Editing a nanobody against bacterial phosphoheptose isomerase

Target, phosphoheptose isomerase: MTDFNSLIIGELLEAQQTLEKFLSDESTIKSIEAAADLLVDSFKNEGKVMSCGNGGSHCDAMHFAEELTGRYRNDRPSIGAIAISDPSHISCVSNDYGFEYIFSRYLQGVGRKGDVLFALSTSGNSQNIINAIEVAKDKGIKVIALTGKDGGKMAGLADIEIRVPHFGYADRIQEIHIKVIHIIIQLIELKLGY

Starting nanobody (VHH): QVQLQESGGGLVQAGGSLRLSCAASGTTVRDNDTGWYRQAPGKEREFVATISTKGNTYYADSVKGRFTISRDNAKNTVYLQMNSLKPEDTAVYYCAVDDDTFGEREYWGQGTQVTVSS

Here is the predicted structure of the unmutated complex.
């Protein structure tokens, strides 16, 4: 019989421990500020950010973009961001080329040198994310990657990687990713003088 | 279609050893993160061990030093060597594969029972 009280506490304690482990890595903390700096540099030079992810990481990619174009905490001008999420595009590309190309093909058409790709993969092994990173590199688009575990196949590919060192269920990784997203947005606002 | 079949479970005395196997089809253990989870009666399924696409291994604190995950790419099989077993290790053990070819997909085996008697 499942003791639901103990289950709930256990899940929350695991989440707490994941955050504690993430906080303990000074280089990861420095990478969060570096990500904000890279984005600020792009925005100051008329660039935009494009975000991509799968499943819950797709929700995070959309959340990231809407808090830049829309609002985070305080009023300020809209900041250029696009989540790669157009369902007509995704359907067409999946049908005609394959699901692994949905992000890279969008980036090929819409991305410009000086833009930034904000890519999320909890495993670091998502093929459609890896394909987007390769297109970004070819076009001179800087890459920020939010990953987990040991970074997977994506390790070493991004200009900046923020890695959550959790090796169980991916949801614990995604919980940290949304925290990092909010912090990056806050840093962008401060560094742009808002 | 991805299928995972665990084997090697059974009854063992405390201090003993077992080796679990997970034969995969429809996916490859070389190219995907694979791992073991366990679920004791009345408890949540918990992480035990994983082997990454790079071959790096990671373990839950409760099993470090006692359990070893490995794979045989030619047989498309992942193993869990369990030594110094304790009654607390009693659980159904599940094999899992994260196949990311078409996004992020988790596949699970049916589980194999491990019972450690005192």
């Amino acid at each position: 019989m499942t003791d639901f009280n103990s289950l709930i506490i256990g899940e929350l304690l695991e989440a707490q421990q994941t955050l504690e482990k993430f906080l303990s890595d000074e280089s990861t903390i420095k990478s969060i500020e570096a990500a904000a700096d890279l984005l600020v540099d792009s925005f100051k030079n008329e660039g935009k950010v494009m975000s991509c992810g799968n499943g819950g990481s797709h929700c995070d990619a959309m959340h990231f973009a809407e808090e830049l174009t829309g609002r985070y905490r305080n009023d300020r001008p809209s900041i250029g961001a696009i989540a790669i999420s157009d369902p007509s595009h995704i359907s067409c590309v999946s049908n005609d080329y394959g699901f692994e190309y949905i992000f890279s093909r969008y980036l090929q058409g819409v991305g410009r040198k000086g833009d930034v790709l904000f890519a999320l993969s909890t495993s670091g092994n998502s093929q459609n994310i890896i394909n987007a990173i390769e297109v970004a590199k070819d076009k001179g688009i800087k890459v920020i990657a939010l990953t987990g575990k040991d970074g997977g196949k994506m390790a070493g590919l991004a200009d900046i990687e923020i890695r959550v060192p959790h090796f169980g269920y991916a949801d614990r990784i995604q919980e940290i990713h949304i925290k990092v997203i909010h912090i990056i947005i806050q840093l962008i606002e401060l560094k742009l003088g808002y | 279609q991805v299928q995972l079949q665990e084997s090697g479970g059974g009854l063992v005395q405390a201090g003993g050893s077992l080796r679990l196997s997970c034969a995969a089809s429809g996916t490859t253990v070389r190219d995907n993160d694979t791992g073991w989870y366990r679920q004791a009666p009345g408890k949540e399924r918990e992480f035990v061990a994983t082997i990454s696409t790079k071959g790096n291994t990671y373990y839950a604190d409760s099993v470090k030093g006692r359990f070893t995950i490995s794979r045989d790419n030619a047989k498309n099989t992942v193993y869990l060597q369990m030594n110094s077993l304790k009654p607390e290790d009693t659980a159904v053990y599940y094999c899992a594969v994260d196949d990311d070819t078409f996004g992020e997909r988790e596949y699970w085996g049916q589980g194999t029972q491990v019972t450690v008697s005192s």

The site consists mostly of target loops, including S123 to S126, K149 to K153 and F167 to Y169, with helical residues such as L7, F99 and Q127 also contributing. The binder's CDR1 lies against target N125, K149 and K153, CDR2 against D150 and F167, and CDR3 against F99, K149 and the stretch from T122 to Q127. Its framework meets target L7 and F167 to Y169.

Every structure and outcome here is computed, with nothing measured. Numbering runs sequentially along each chain and follows no antibody scheme. All edits are in the binder, and each candidate is compared with the parent sequence, the best design up to that point.

The first candidate, T101Y in CDR3, is predicted to leave the stability of the complex about unchanged. The threonine only grazes target E100 and Q127. Tyrosine rests against Q127, but the backbone hydrogen bond between binder D100 and Q127 disappears, so gain and loss may cancel. The parent sequence keeps T101.

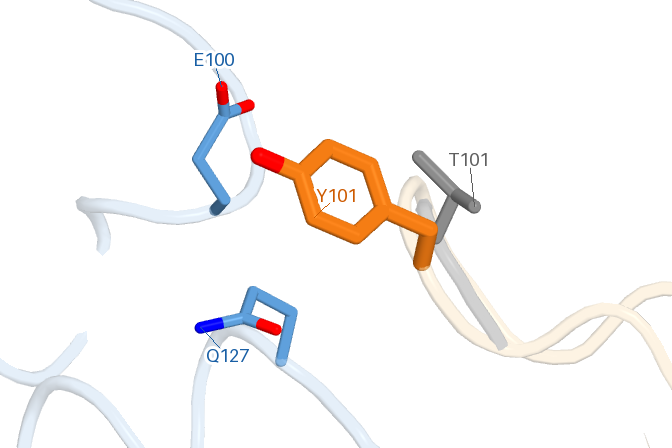
T101Y beside target E100 and Q127, with the old side chain in gray, the new one in orange and target residues in blue. Throughout, dashed lines are the polar contacts of just the one model drawn; the description keeps to bonds found in a majority of the models.

D98N and G103L, made together in CDR3, are predicted to destabilize the complex strongly. In the parent, D98 forms a salt bridge with target K149, and G103 lies at the edge of contact with target N54 and F99. The candidate has no reliable modelled placement. Neutralizing the aspartate or crowding the loop with leucine could each be responsible, and neither edit is kept.

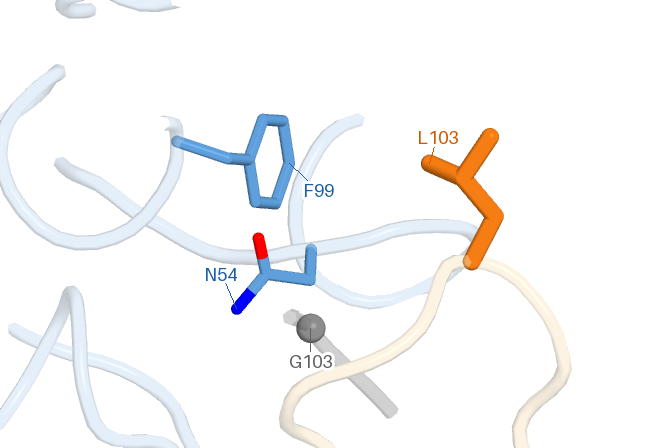
G103L near target N54 and F99, with the candidate overlaid on the parent's pose.

With Y58F in CDR2, predicted stability stays much the same. Phenylalanine lies against target D150 and F167 just as tyrosine does, which suggests that the hydroxyl adds little. Y58 stays.

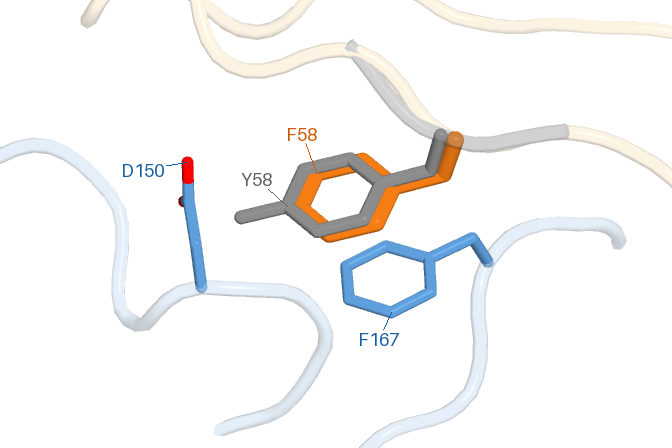
Y58F with target D150 and F167.

N56E, also in CDR2, makes no clear difference to predicted stability. The asparagine's hydrogen bond to target D150 gives way to a negative charge near that aspartate, and binder E44 loses contact with target L7. These changes look unfavorable, so the contacts do not explain the tolerance. The edit is not carried forward.

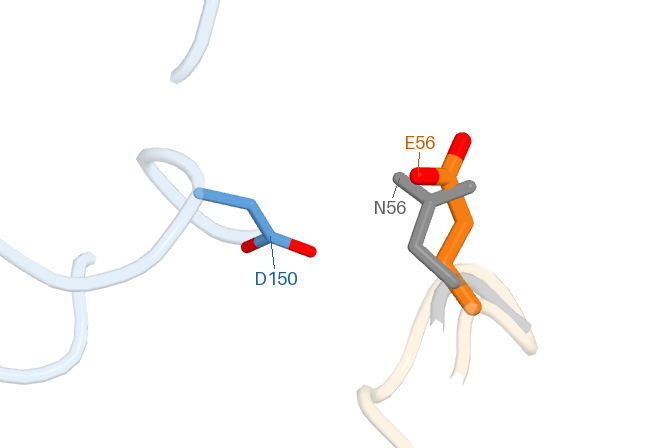
N56E next to target D150.

The next candidate, Y58R, is predicted to destabilize the complex severely. Tyrosine covers target D150 and F167, whereas with arginine the binder cannot be placed with confidence. A positive charge near D150 might seem attractive, but the results for tyrosine, phenylalanine and arginine together suggest that this position needs an aromatic ring against F167. The parent sequence stands.

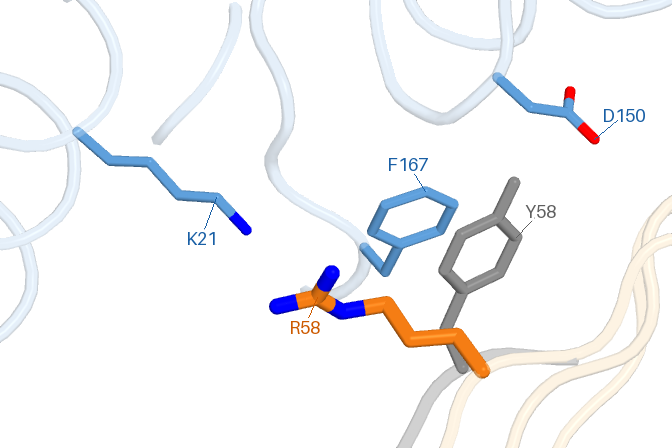
Y58R with target K21, D150 and F167.

Pairing N56R in CDR2 with E104N in CDR3 brings a large predicted destabilization. The parent's N56 hydrogen-bonds to target D150, while its E104 bonds to target S126 and to both the side chain and backbone of T122. No dependable binding geometry emerges for the candidate. The shorter, neutral asparagine may fail to satisfy those polar groups, but the arginine could also be at fault. Both edits are dropped.

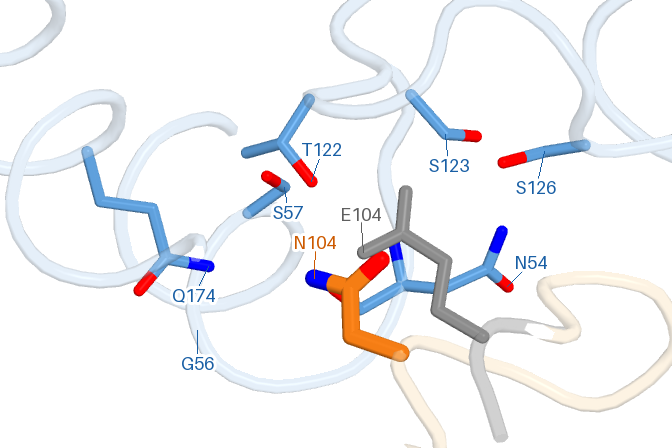
E104N among target N54, G56, S57, T122, S123, S126 and Q174.

S52T in CDR2 is predicted to stabilize the complex. Serine offers a hydrogen bond to target D150, and threonine keeps it while also pressing against D150 and F167. The extra methyl group probably fills a little space without sacrificing the hydroxyl. This candidate becomes the parent sequence.

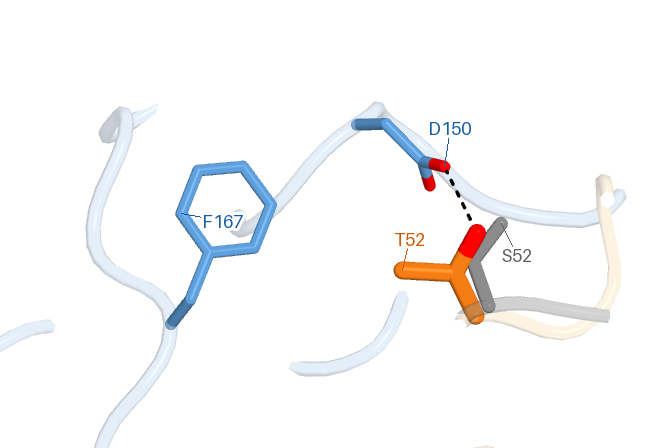
S52T with target D150 and F167.

For K54F in CDR2, the prediction is a sharply destabilized complex. The lysine hydrogen-bonds to the backbone of target D150 and lies along D150 and G152, although its charge is close to target R163. Phenylalanine removes that potential repulsion, yet leaves the binder's position uncertain. The lysine's flexibility and hydrogen bonding appear to be worth more than the nearby like charge costs, and K54 remains.

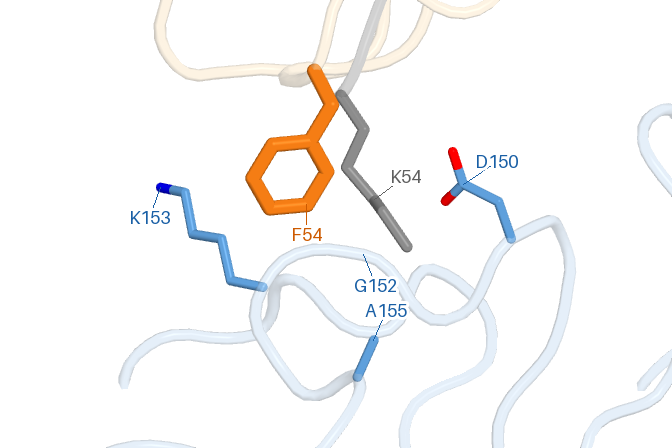
K54F with target D150, G152, K153 and A155.

F102N in CDR3 has little predicted effect on stability. Phenylalanine sits against target F99, whereas asparagine only brushes F99 and E100. The pairing of the aromatic rings therefore seems to contribute less than its appearance suggests. The parent sequence is unchanged.

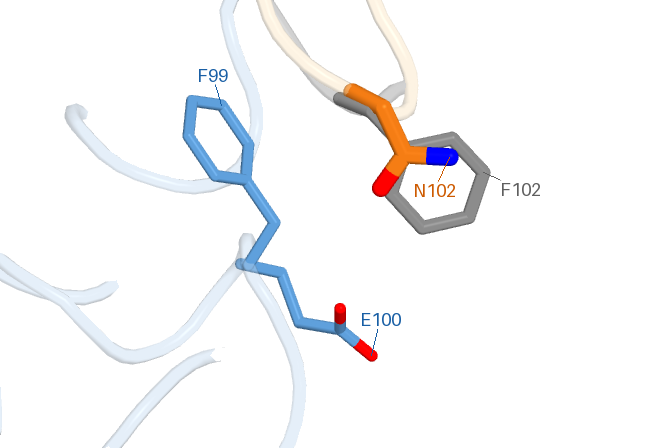
F102N near target F99 and E100.

Making N32W in CDR1 is predicted to stabilize the complex. The asparagine has no consistent contact with the target, but tryptophan reaches target N125 and K153. Binder R45 also gains a backbone hydrogen bond with target Y169. A broad ring can lie against an amide and the hydrocarbon part of a lysine, so newly covered surface is a plausible source of the gain. W32 joins T52 in the parent sequence.

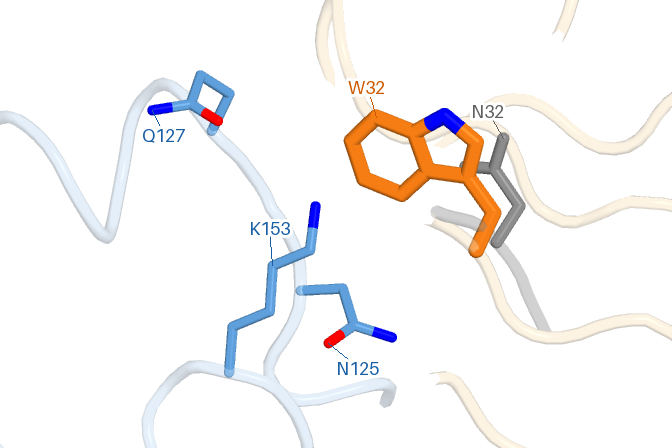
N32W with target N125, Q127 and K153.

T53V in CDR2 yields a predicted stabilization. Threonine makes only glancing contact with target N125, G152 and K153, while valine settles against K153. The side chains have nearly the same shape, and replacing a hydroxyl with a methyl probably suits the lysine's nonpolar stem. V53 is carried forward.

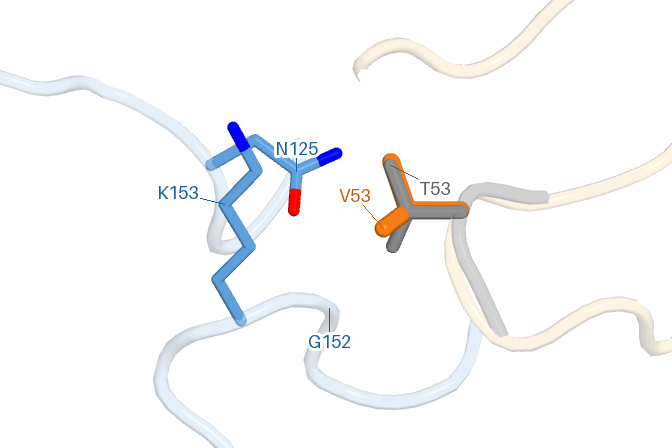
T53V with target N125, G152 and K153.

F102V in CDR3 is predicted neither to stabilize nor to destabilize the complex appreciably. Valine maintains the contact with target F99. Nearby, binder E104 loses its hydrogen bonds to target S121 and T122 and leans against S126. Like the asparagine result, this suggests that position 102 does not require a ring. The parent sequence retains F102.

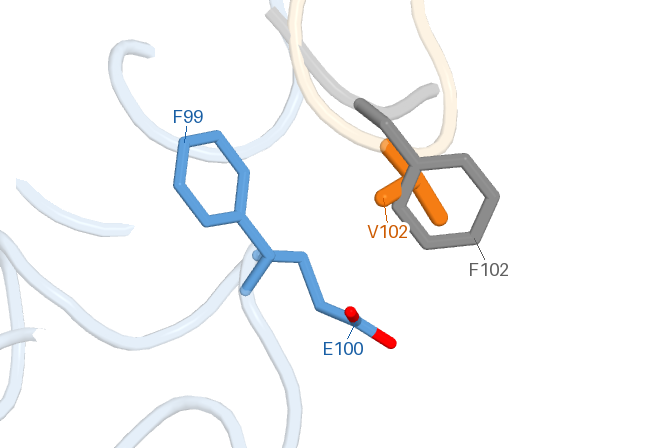
F102V beside target F99 and E100.

E104W in CDR3 is predicted to destabilize the complex greatly. The glutamate hydrogen-bonds to target S121, T122 and S126, while tryptophan finds no lasting contact. Binder K54 gains contact with target A155, and binder D100 a hydrogen bond to S126, but framework residues E44, R45 and F47 lose interactions with target L7, Y169 and G168, respectively. This hydroxyl-rich patch seems to favor a carboxylate, a reading that also fits the earlier candidate containing E104N. The edit is discarded.

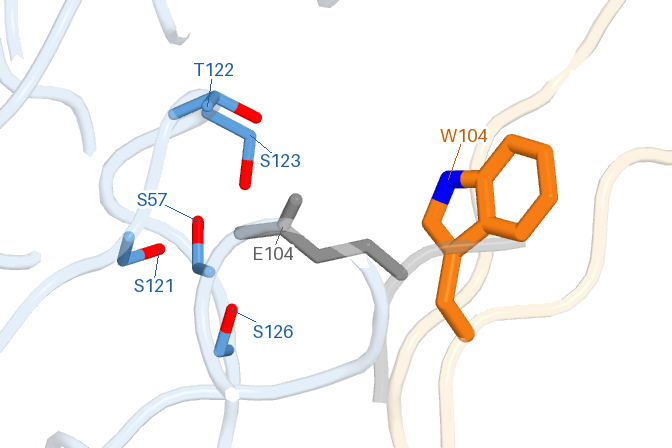
E104W with target S57, S121, T122, S123 and S126.

Reversing a CDR3 charge with D100K produces a large predicted destabilization. The aspartate hydrogen-bonds to target S123, touches N125 and shares a backbone hydrogen bond with Q127. Lysine lies against N125 and S126 but makes neither bond. Binder F102 also loses target F99, and binder E104 loses its bonds to S121 and the T122 backbone. The short hydrogen-bond acceptor probably helps seat the whole loop, and D100 stays.

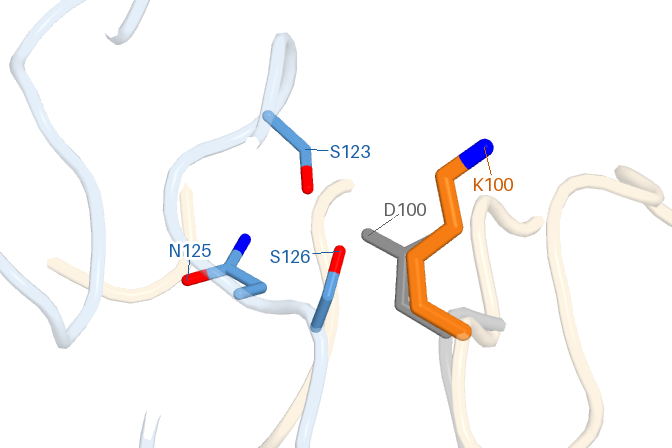
D100K with target S123, N125 and S126.

Under E106D in CDR3, the complex is predicted to be about as stable as before. Glutamate scarcely reaches target Y169, and the shorter aspartate has no regular contact, so there appears to be little to lose. The edit is not adopted.

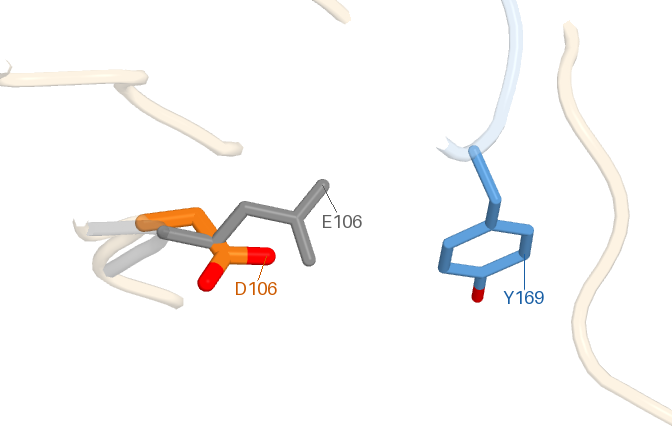
E106D near target Y169.

G103N in CDR3 is predicted to destabilize the complex. Glycine skims target N54, F99, S126 and N128, and asparagine establishes no stable contact in its place. Binder D100 loses its contact with target N125 and its backbone bond to Q127, and binder R45 loses a hydrogen bond to Y169. Glycine may allow a backbone shape or close approach that a side chain disturbs. That would also fit the candidate containing G103L, although its second edit leaves the cause open. G103 is retained.

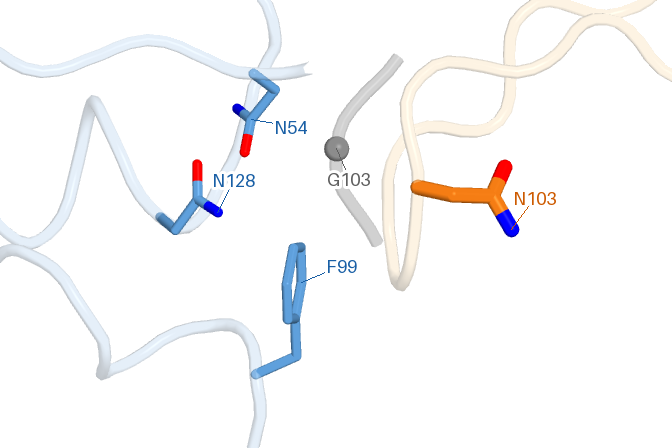
G103N with target N54, F99 and N128.

Together, T101S and F102V in CDR3 are predicted to stabilize the complex. Serine, like threonine, only grazes target E100 and Q127, and valine takes over the contact with F99. Binder E104 gives up its bonds to target S121 and T122, gains one to N54 and leans against S126. F102V alone made little difference on this same parent, so the gain seems to need T101S, either by itself or in combination. The serine's contacts do not explain why. Both edits are kept.

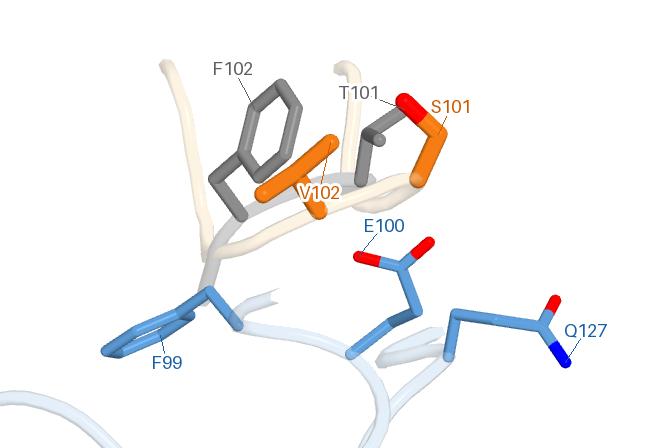
T101S and F102V with target F99, E100 and Q127.

That candidate is the best overall. It carries N32W, S52T, T53V, T101S and F102V, has a confidently modelled interface, and is predicted to form a far more stable complex than the starting nanobody.

Final sequence: QVQLQESGGGLVQAGGSLRLSCAASGTTVRDWDTGWYRQAPGKEREFVATITVKGNTYYADSVKGRFTISRDNAKNTVYLQMNSLKPEDTAVYYCAVDDDSVGEREYWGQGTQVTVSS

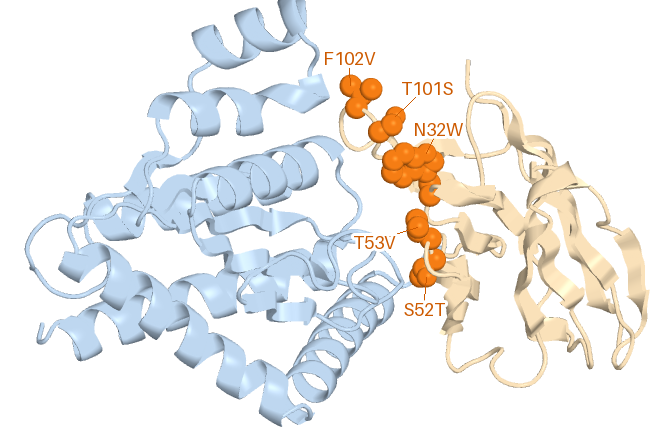
The whole final complex, with the target in pale blue, the binder in pale orange and side chains that differ from the start as orange spheres.

Against this target, the predictions favor a polar CDR3 anchor at the loop around S123 and S126. The binder does best with aspartate at 100, glutamate at 104 and glycine at 103, even though the glutamate's exact partners can shift. At target D150 and F167, the favored binder residues are threonine at 52, lysine at 54 and an aromatic ring at 58. Target K153 suits nonpolar cover from tryptophan at 32 and valine at 53.

The modelled interface also retains salt bridges from binder D33 and D98 to target K149, and framework contacts from Y37, R45, F47 and W108 to target F167 through Y169, although none of these was tested alone. Binder positions 56, 101, 102 and 106 tolerate some change, with serine and valine the preferred pair at 101 and 102. The predictions argue against large aromatics at 54 or 104, positive charges at 58 or 100, and adding a side chain at 103.